Target, a DUF4248 domain-containing protein from Bacteroides pyogenes (possibly a single domain of it): MKTLTTYEINGFKPFSELAKEYFPNYATTSASAKRMRKDIQKNAVLRAELEAAHYTMQTTMLSPEMQRIIYKHWGMPKMRLALT

Starting binder, a nanobody of 119 residues: QVQLVESGGGLVQAGGSLRLSCTASGRTSSILLMAWFRQAPGKEREFLATVMWSDGSTYYMDSVKGRFTISRDKGKNTVYLQMDSLKPEDTAVYYCTAELRDERSKGYWGQGTQVTVSS

Predicted complex (target, then binder):
């Protein structure tokens, strides 16, 4: 069993940087960001929690709380958790 | 697939309490979290609270924090919403939702249960 309660969060993080970590196989960082916003938009609970933390479709810098919310729903990006 | 069935709604006087239940069936071993929403007539659906299935950690909207308590019983595949100090503005259809692991953009919804708070 993997615990997802331990996260490395060091202040604000660019949305596009986290998006590239979750979706590394896109040709551009912009494409990764577009995919991540699409996945957020389609997940009603994730979207609602993020909006309560003041996320919008124009958010480019993720607060620590926004990062924790995303990690709760999706787990840490694959490099750290090595989900095979 | 997961199927969700809510129960526990009804008519209650202001200041009263209700406990809603939602039981999941199907691929329940894959549940990541469950949540409650509500929708009052003429309004958009409103998120209320989430519980993480593995460790029971919770998140609440400010509008219900301190009055509503979400909890789960993993053995019964059931999430609860304890609603205290009910107000007429809490009148709505309450919906249970579930999110499965590895399904970033898909959620499952119950049919809803009516809660009516009279003054």
């Amino acid at each position: 069993m993997k615990t997802l309660t331990t996260y490395e969060i060091n202040g604000f993080k660019p949305f596009s940087e986290l998006a590239k970590e979750y979706f590394p196989n896109y040709a551009t960082t912009s494409a990764s960001a577009k995919r991540m916003r699409k996945d957020i938009q389609k997940n009603a609970v994730l979207r609602a929690e993020l909006e309560a933390a003041h996320y919008t479709m124009q958010t480019t810098m993720l607060s620590p709380e926004m990062q924790r919310i995303i990690y709760k729903h999706w787990g840490m990006p694959k490099m750290r958790l090595a989900l095979t | 697939q997961v199927q969700l069935v809510e129960s526990g709604g009804g008519l209650v006087q202001a200041g009263g309490s209700l406990r809603l239940s939602c039981t999941a069936s199907g691929r329940t071993s894959s549940i990541l979290l469950m949540a409650w929403f509500r929708q009052a007539p003429g309004k958009e659906r409103e998120f209320l609270a989430t519980v993480m299935w593995s460790d029971g950690s919770t998140y609440y909207m400010d509008s219900v924090k301190g009055r509503f308590t979400i909890s789960r019983d993993k053995g019964k595949n059931t999430v609860y919403l304890q609603m205290d100090s009910l107000k007429p503005e809490d009148t709505a259809v309450y919906y249970c939702t579930a999110e499965l692991r590895d399904e970033r953009s898909k959620g499952y919804w119950g049919q809803g249960t009516q809660v009516t708070v009279s003054s």

The site of interest is mostly helical. The target's Y22, D39, K42, A44, V45, A48, E49, A52, K72, H73 and W74 sit in helices, while F23 and N43 sit in loops. Numbering runs sequentially along each chain rather than following an antibody scheme.

All the structures and binding effects here come from computation, not measurement. Each candidate adds mutations to the running best, initially the starting nanobody, which has no reliably modelled position on the target.

## Candidate 1: CDR2 and CDR3

Y59I, R104K and S105G together likely disfavor complex formation, according to the prediction. They remove an aromatic ring from CDR2 and, in CDR3, swap one positive side chain for another and loosen the backbone. Neither design docks convincingly, so contacts cannot explain the loss.

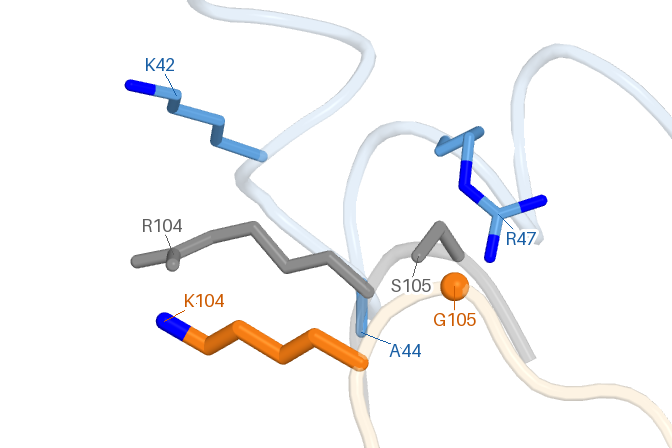
R104K and S105G near target K42, A44 and R47, with the old binder laid onto the new pose, old side chains in gray, new ones in orange and target residues in blue. These views use one predicted model apiece and draw its polar contacts as dashes; the discussion ignores those that don't recur across predictions.

## Candidate 2: Two charges in CDR3

Modelling suggests that, upon E99T and R104P, the binder loses affinity for the target. CDR3 gives up a negative and a positive charge, and proline restricts its backbone. No dependable pose emerges to show which change matters.

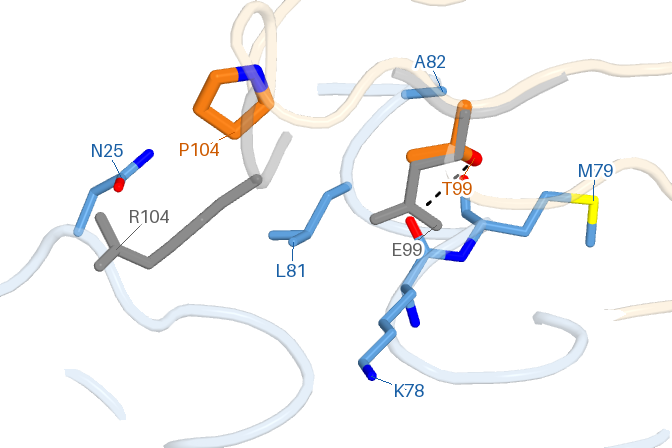
R104P and E99T near target N25, K78, M79, L81 and A82, with the old binder laid onto the new pose.

## Candidate 3: CDR1 and CDR2

With L33K, D55I and Y59N in place, the binder underperforms the running best in the prediction. CDR1 gains a charge at a hydrophobic position, while CDR2 loses an acid and a ring. The binder's placement remains uncertain.

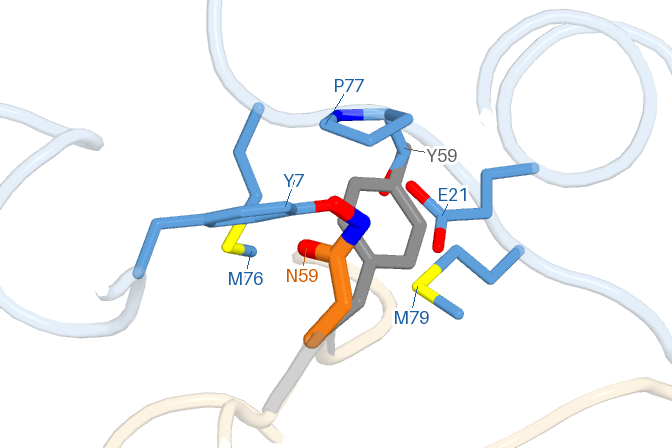
Y59N near target Y7, E21, M76, P77 and M79, with the old binder laid onto the new pose.

## Candidate 4: Moving an aromatic ring

L32F, Y59L and R104S in the binder are expected to lower affinity for the target. A ring appears in CDR1 as another leaves CDR2, and CDR3 trades a long arginine for a short serine. There are no trustworthy contacts to compare.

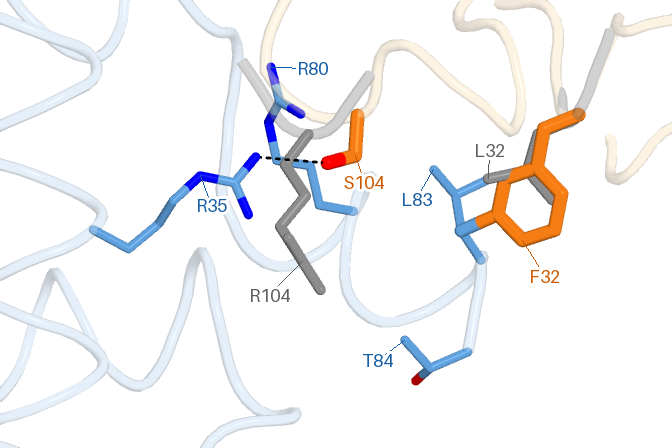
R104S and L32F near target R35, R80, L83 and T84, with the old binder laid onto the new pose.

## Candidate 5: Shifting the charges

L32D, D55N and R104I are predicted to disfavor complex formation. In effect, a negative charge moves from CDR2 to CDR1, and a positive one in CDR3 becomes a branched hydrocarbon. This arrangement also finds no clear binding mode.

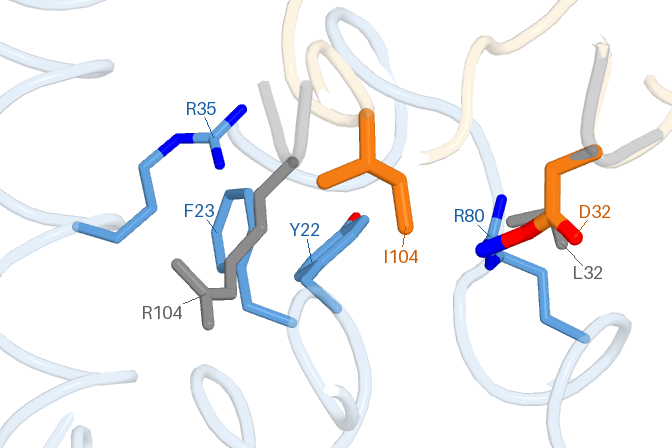
R104I and L32D near target Y22, F23, R35 and R80, with the old binder laid onto the new pose.

## Candidate 6: Side-chain sizes

Upon A35L, Y59T and R104S, the modelled binder loses affinity for the target. A small CDR1 residue grows, while large residues in CDR2 and CDR3 shrink to short hydroxyl side chains. Without a settled pose, the cause stays open.

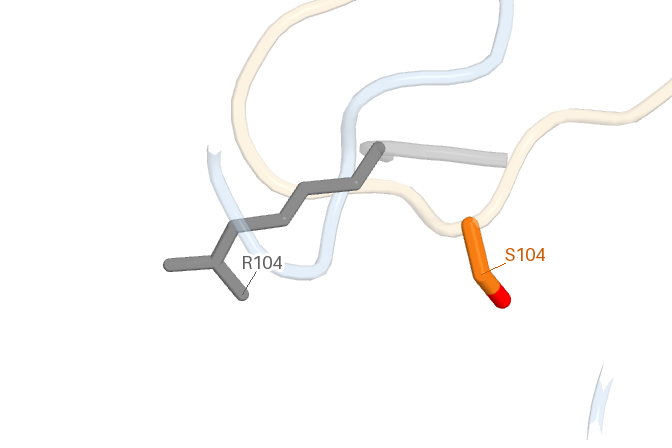
R104S, with the old binder laid onto the new pose and no target residue close enough to draw.

## Candidate 7: Methionine, serine and glycine

Carrying L32M, T97S and S105G, the binder is predicted to underperform the running best. These are modest changes: position 32 in CDR1 stays hydrophobic, and two CDR3 residues get smaller. The models still cannot place the nanobody with confidence.

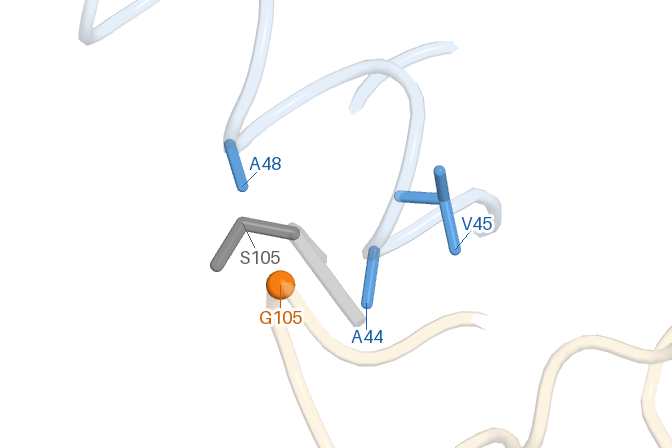
S105G near target A44, V45 and A48, with the old binder laid onto the new pose.

## Candidate 8: A trim and a charge reversal

L33A and R101D are expected to lower the binder's affinity. The first strips hydrophobic surface from CDR1, and the second turns a positive CDR3 residue negative. Neither can be tied to a reliable contact.

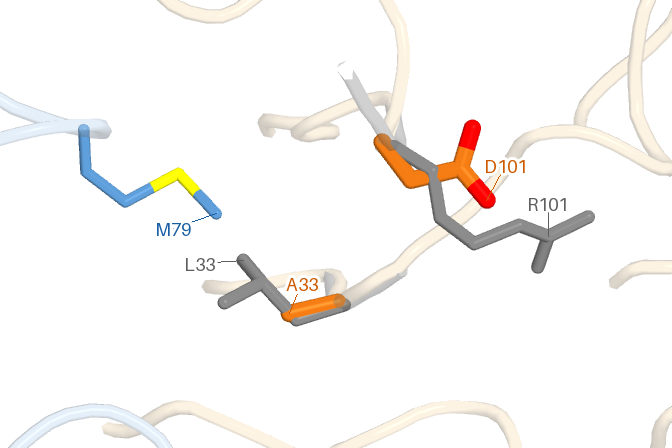
L33A and R101D near target M79, with the old binder laid onto the new pose.

## Candidate 9: Tyrosine and phenylalanine

In the models, L32Y with Y59F likely disfavors complex formation. CDR1 acquires a bulky ring with a hydroxyl, while the CDR2 ring loses its hydroxyl. The docking is again too uncertain to explain the result.

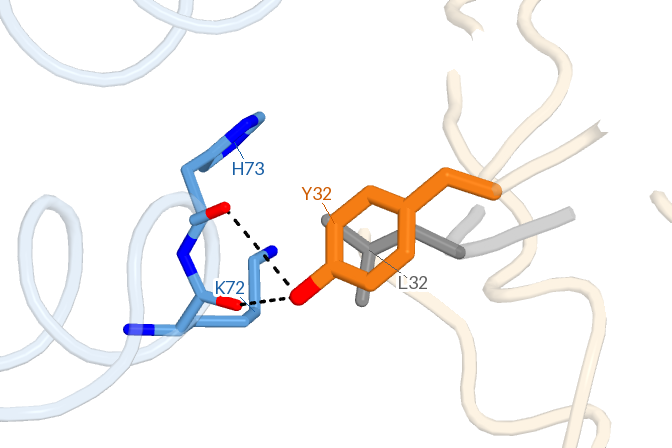
L32Y near target K72 and H73.

## Candidate 10: Bulk and flexibility

Modelling suggests that, upon L33F and S105G, the binder loses affinity. Phenylalanine enlarges a hydrophobic CDR1 position, and glycine removes a CDR3 side chain. No credible pose appears, and the starting nanobody remains the running best.

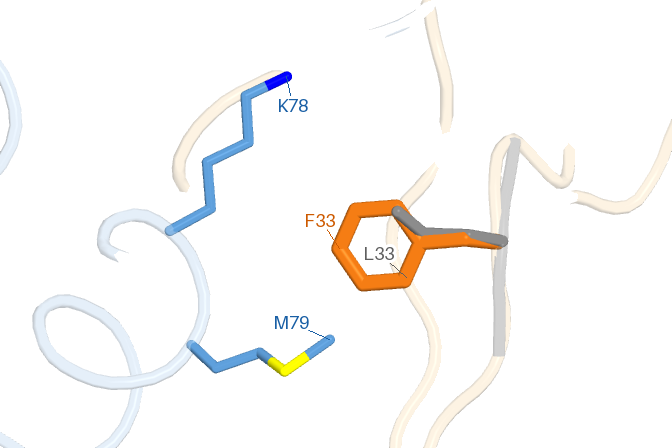
L33F near target K78 and M79, with the old binder laid onto the new pose.

## Candidate 11: Two amides

With L32N and E99Q in place, the binder outperforms the running best by a wide predicted margin. A defined pose now appears. In CDR1, the binder's N32 hydrogen bonds to the backbone of target H73, and in CDR3, its Q99 hydrogen bonds to target N43.

An amide can both donate and accept hydrogen bonds without carrying a charge. That plausibly suits these polar partners: leucine's side chain cannot form such bonds, and glutamate is costly to pull out of water. Because the mutations arrive together, neither can take sole credit. Both carry forward in the new running best.

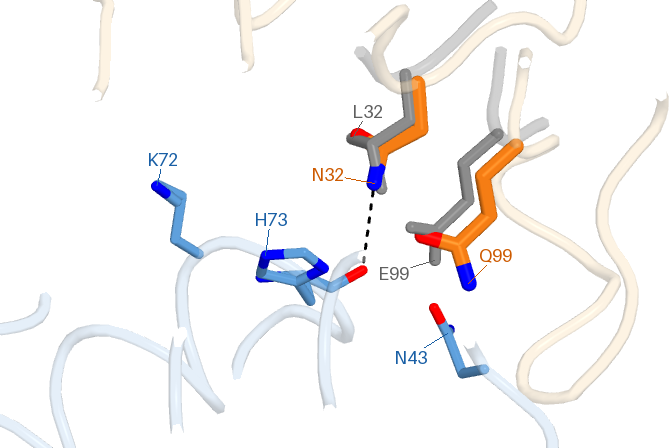
E99Q and L32N near target N43, K72 and H73.

## Candidate 12: Larger residues in CDR3

T97F and S105K are expected to lower affinity sharply. In the running best, the binder's T97 only grazes target V45, while its S105 rests against target D39 and K42. After the mutations, the pose is no longer reliable.

Lysine might seem a natural partner for target D39, but it would also bring a long, positive side chain close to target K42. Phenylalanine may simply be too large for position 97. Either could contribute to the loss.

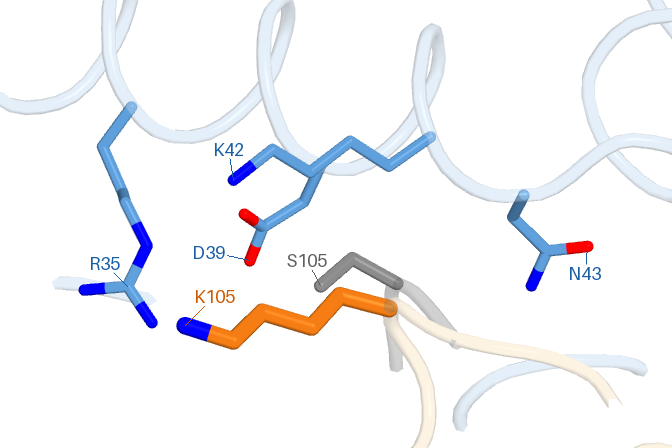
S105K near target R35, D39, K42 and N43.

## Candidate 13: Proline and tyrosine

Y59P and R104Y are predicted to strongly disfavor complex formation. Beforehand, the binder's Y59 in CDR2 lies against target E49. Its R104 in CDR3 leans on target W74 and makes a backbone hydrogen bond to target N43. The variant has no dependable pose.

Proline removes the broad tyrosine ring and constrains the main chain. At 104, a rigid ring may be a poor substitute for arginine's long, flexible side chain, which often stacks well on tryptophan.

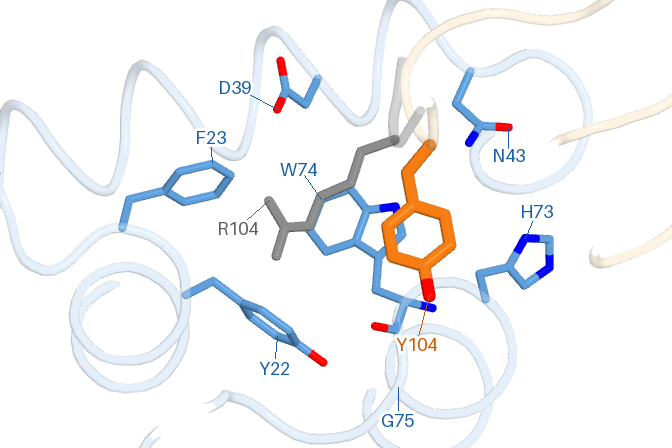
R104Y near target Y22, F23, D39, N43, H73, W74 and G75, with the variant laid onto the earlier design's pose.

## Candidate 14: Two hydroxyls

Upon L33Y and Q99T, modelling suggests that the binder loses a great deal of affinity. Here the pose remains well defined. The binder's L33 in CDR1 sits against target V45 and H73, and Y33 keeps that packing while adding hydrogen bonds to target N43 and H73. In CDR3, the hydrogen bond from Q99 to target N43 gives way to a glancing touch from T99.

The contacts alone do not explain so large a drop. The bigger ring may fit less comfortably, or burying the hydroxyls may cost more than it returns. New hydrogen bonds do not guarantee a better design.

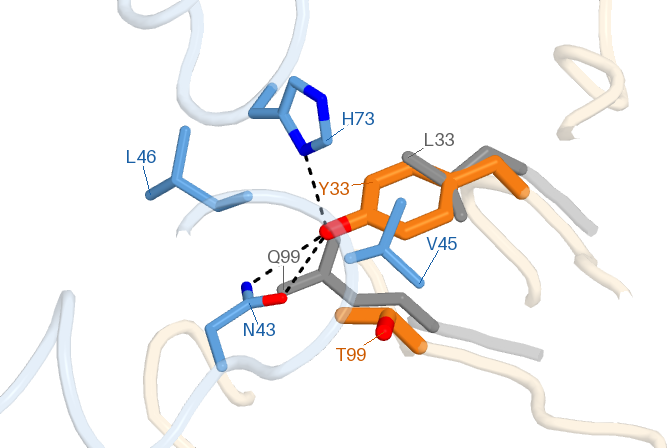
L33Y and Q99T near target N43, V45, L46 and H73.

## Candidate 15: Glutamate and isoleucine

With Q99E and R104I in place, the binder is predicted to fall far short of the running best. Both CDR3 residues previously hydrogen bond to target N43, R104 through the backbone, and R104 also contacts target W74. Afterwards the binder cannot be placed reliably.

Glutamate restores the starting charge at 99, and isoleucine lacks arginine's reach. N32 is still present, so it is not enough to hold the pose against this pair of changes.

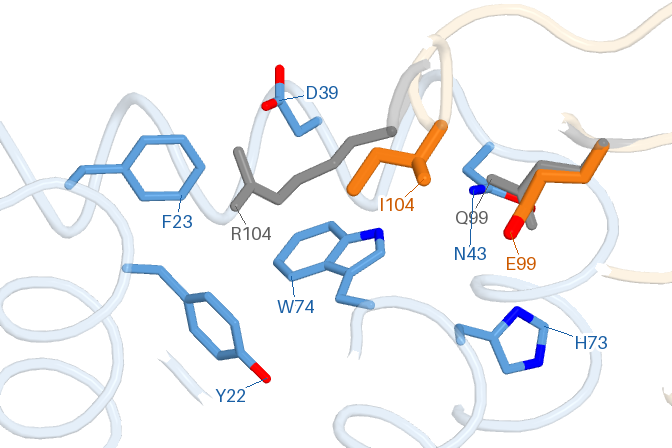
R104I and Q99E near target Y22, F23, D39, N43, H73 and W74, with the variant laid onto the earlier design's pose.

## Candidate 16: Aspartate and threonine

Y59D and S105T in the binder are expected to cause a large drop in affinity. The packing of Y59 on target E49, and of S105 on target D39 and K42, is replaced by an uncertain pose.

Aspartate would remove the ring and put a negative charge beside the acidic target E49. Threonine adds only a methyl group, though that could matter in a close fit. The two effects cannot be separated.

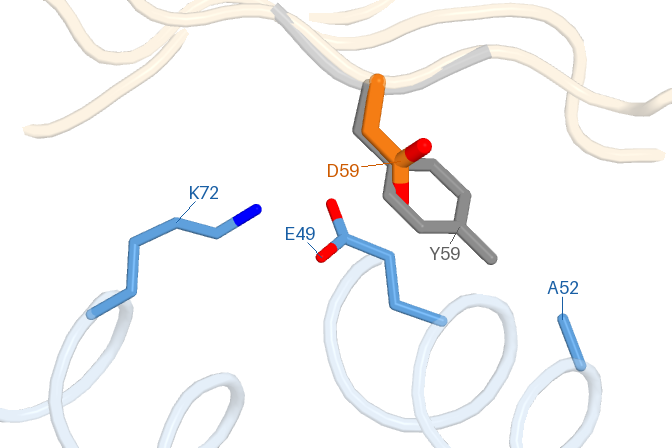
Y59D near target E49, A52 and K72, with the variant laid onto the earlier design's pose.

## Candidate 17: Three positions in CDR3

Q99V, K106L and G107N likely favor complex formation, according to the prediction. The binder's V99 gives up the hydrogen bond to target N43 and only brushes target N43 and V45. Neither K106 nor G107 has a lasting target contact beforehand. Now L106 lightly touches target K42, while N107 nestles against target N43 and A44 and hydrogen bonds to the backbone of A44.

N107 makes the most evident new contacts, and removing the lysine may ease repulsion from target K42, but no mutation is tested alone. The Q99 hydrogen bond is dispensable in this combination, which also cautions against blaming its loss for candidate 14. All three mutations carry forward.

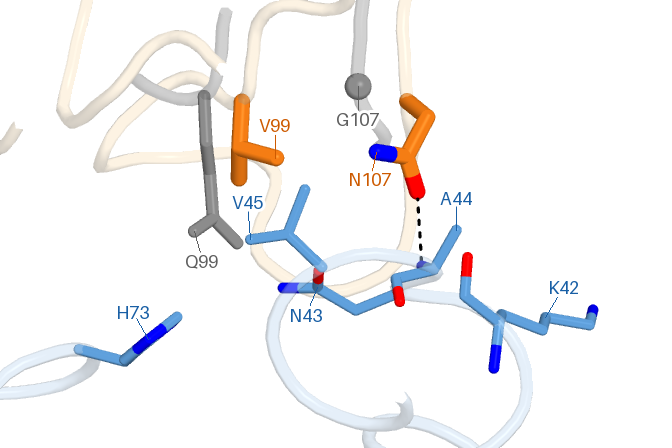
G107N and Q99V near target K42, N43, A44, V45 and H73.

## What the target wants

The best design overall is candidate 17, which differs from the start by L32N, E99V, K106L and G107N. It has a confidently modelled interface and is predicted to bind far better than the starting nanobody.

Its sequence: QVQLVESGGGLVQAGGSLRLSCTASGRTSSINLMAWFRQAPGKEREFLATVMWSDGSTYYMDSVKGRFTISRDKGKNTVYLQMDSLKPEDTAVYYCTAVLRDERSLNYWGQGTQVTVSS

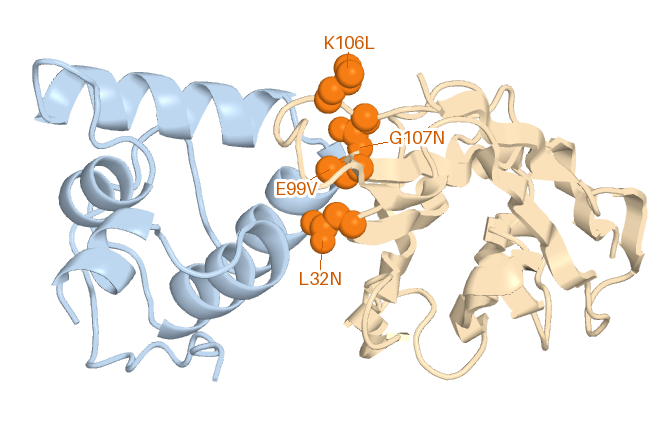
The whole final complex, with the target in pale blue, the binder in pale orange and the side chains that differ from the start as orange spheres.

The predictions favor hydrophobic cover for the target's small nonpolar residues A44, V45 and A48. The binder's L33, A35 and T50 meet V45, while its framework contributes F37 on A44 and V45, F47 on V45, A48 and E49, and W109 on A44. Further along, binder M61 contacts target A52, and binder M52 contacts target K72. The framework positions and T50 and M52 are never varied, so their roles rest on the modelled structure alone.

Around this patch, the models favor neutral polar side chains: asparagine at binder positions 32 and 107 for the backbone of target H73 and A44, and threonine at 50 to hydrogen bond with target E49. Position 99 accepts an uncharged glutamine or valine in the improved designs.

The predictions also favor keeping the binder's Y59 against target E49, R104 against target D39 and W74 with its backbone bond to N43, and the small S105 beside target D39 and K42. Every candidate that replaces one of these, or L33, fares worse, though always with other mutations present. With that caveat, the changes to avoid are extra bulk at 33, 97 or 105, a negative charge at 99, and like charges placed next to target K42 or E49.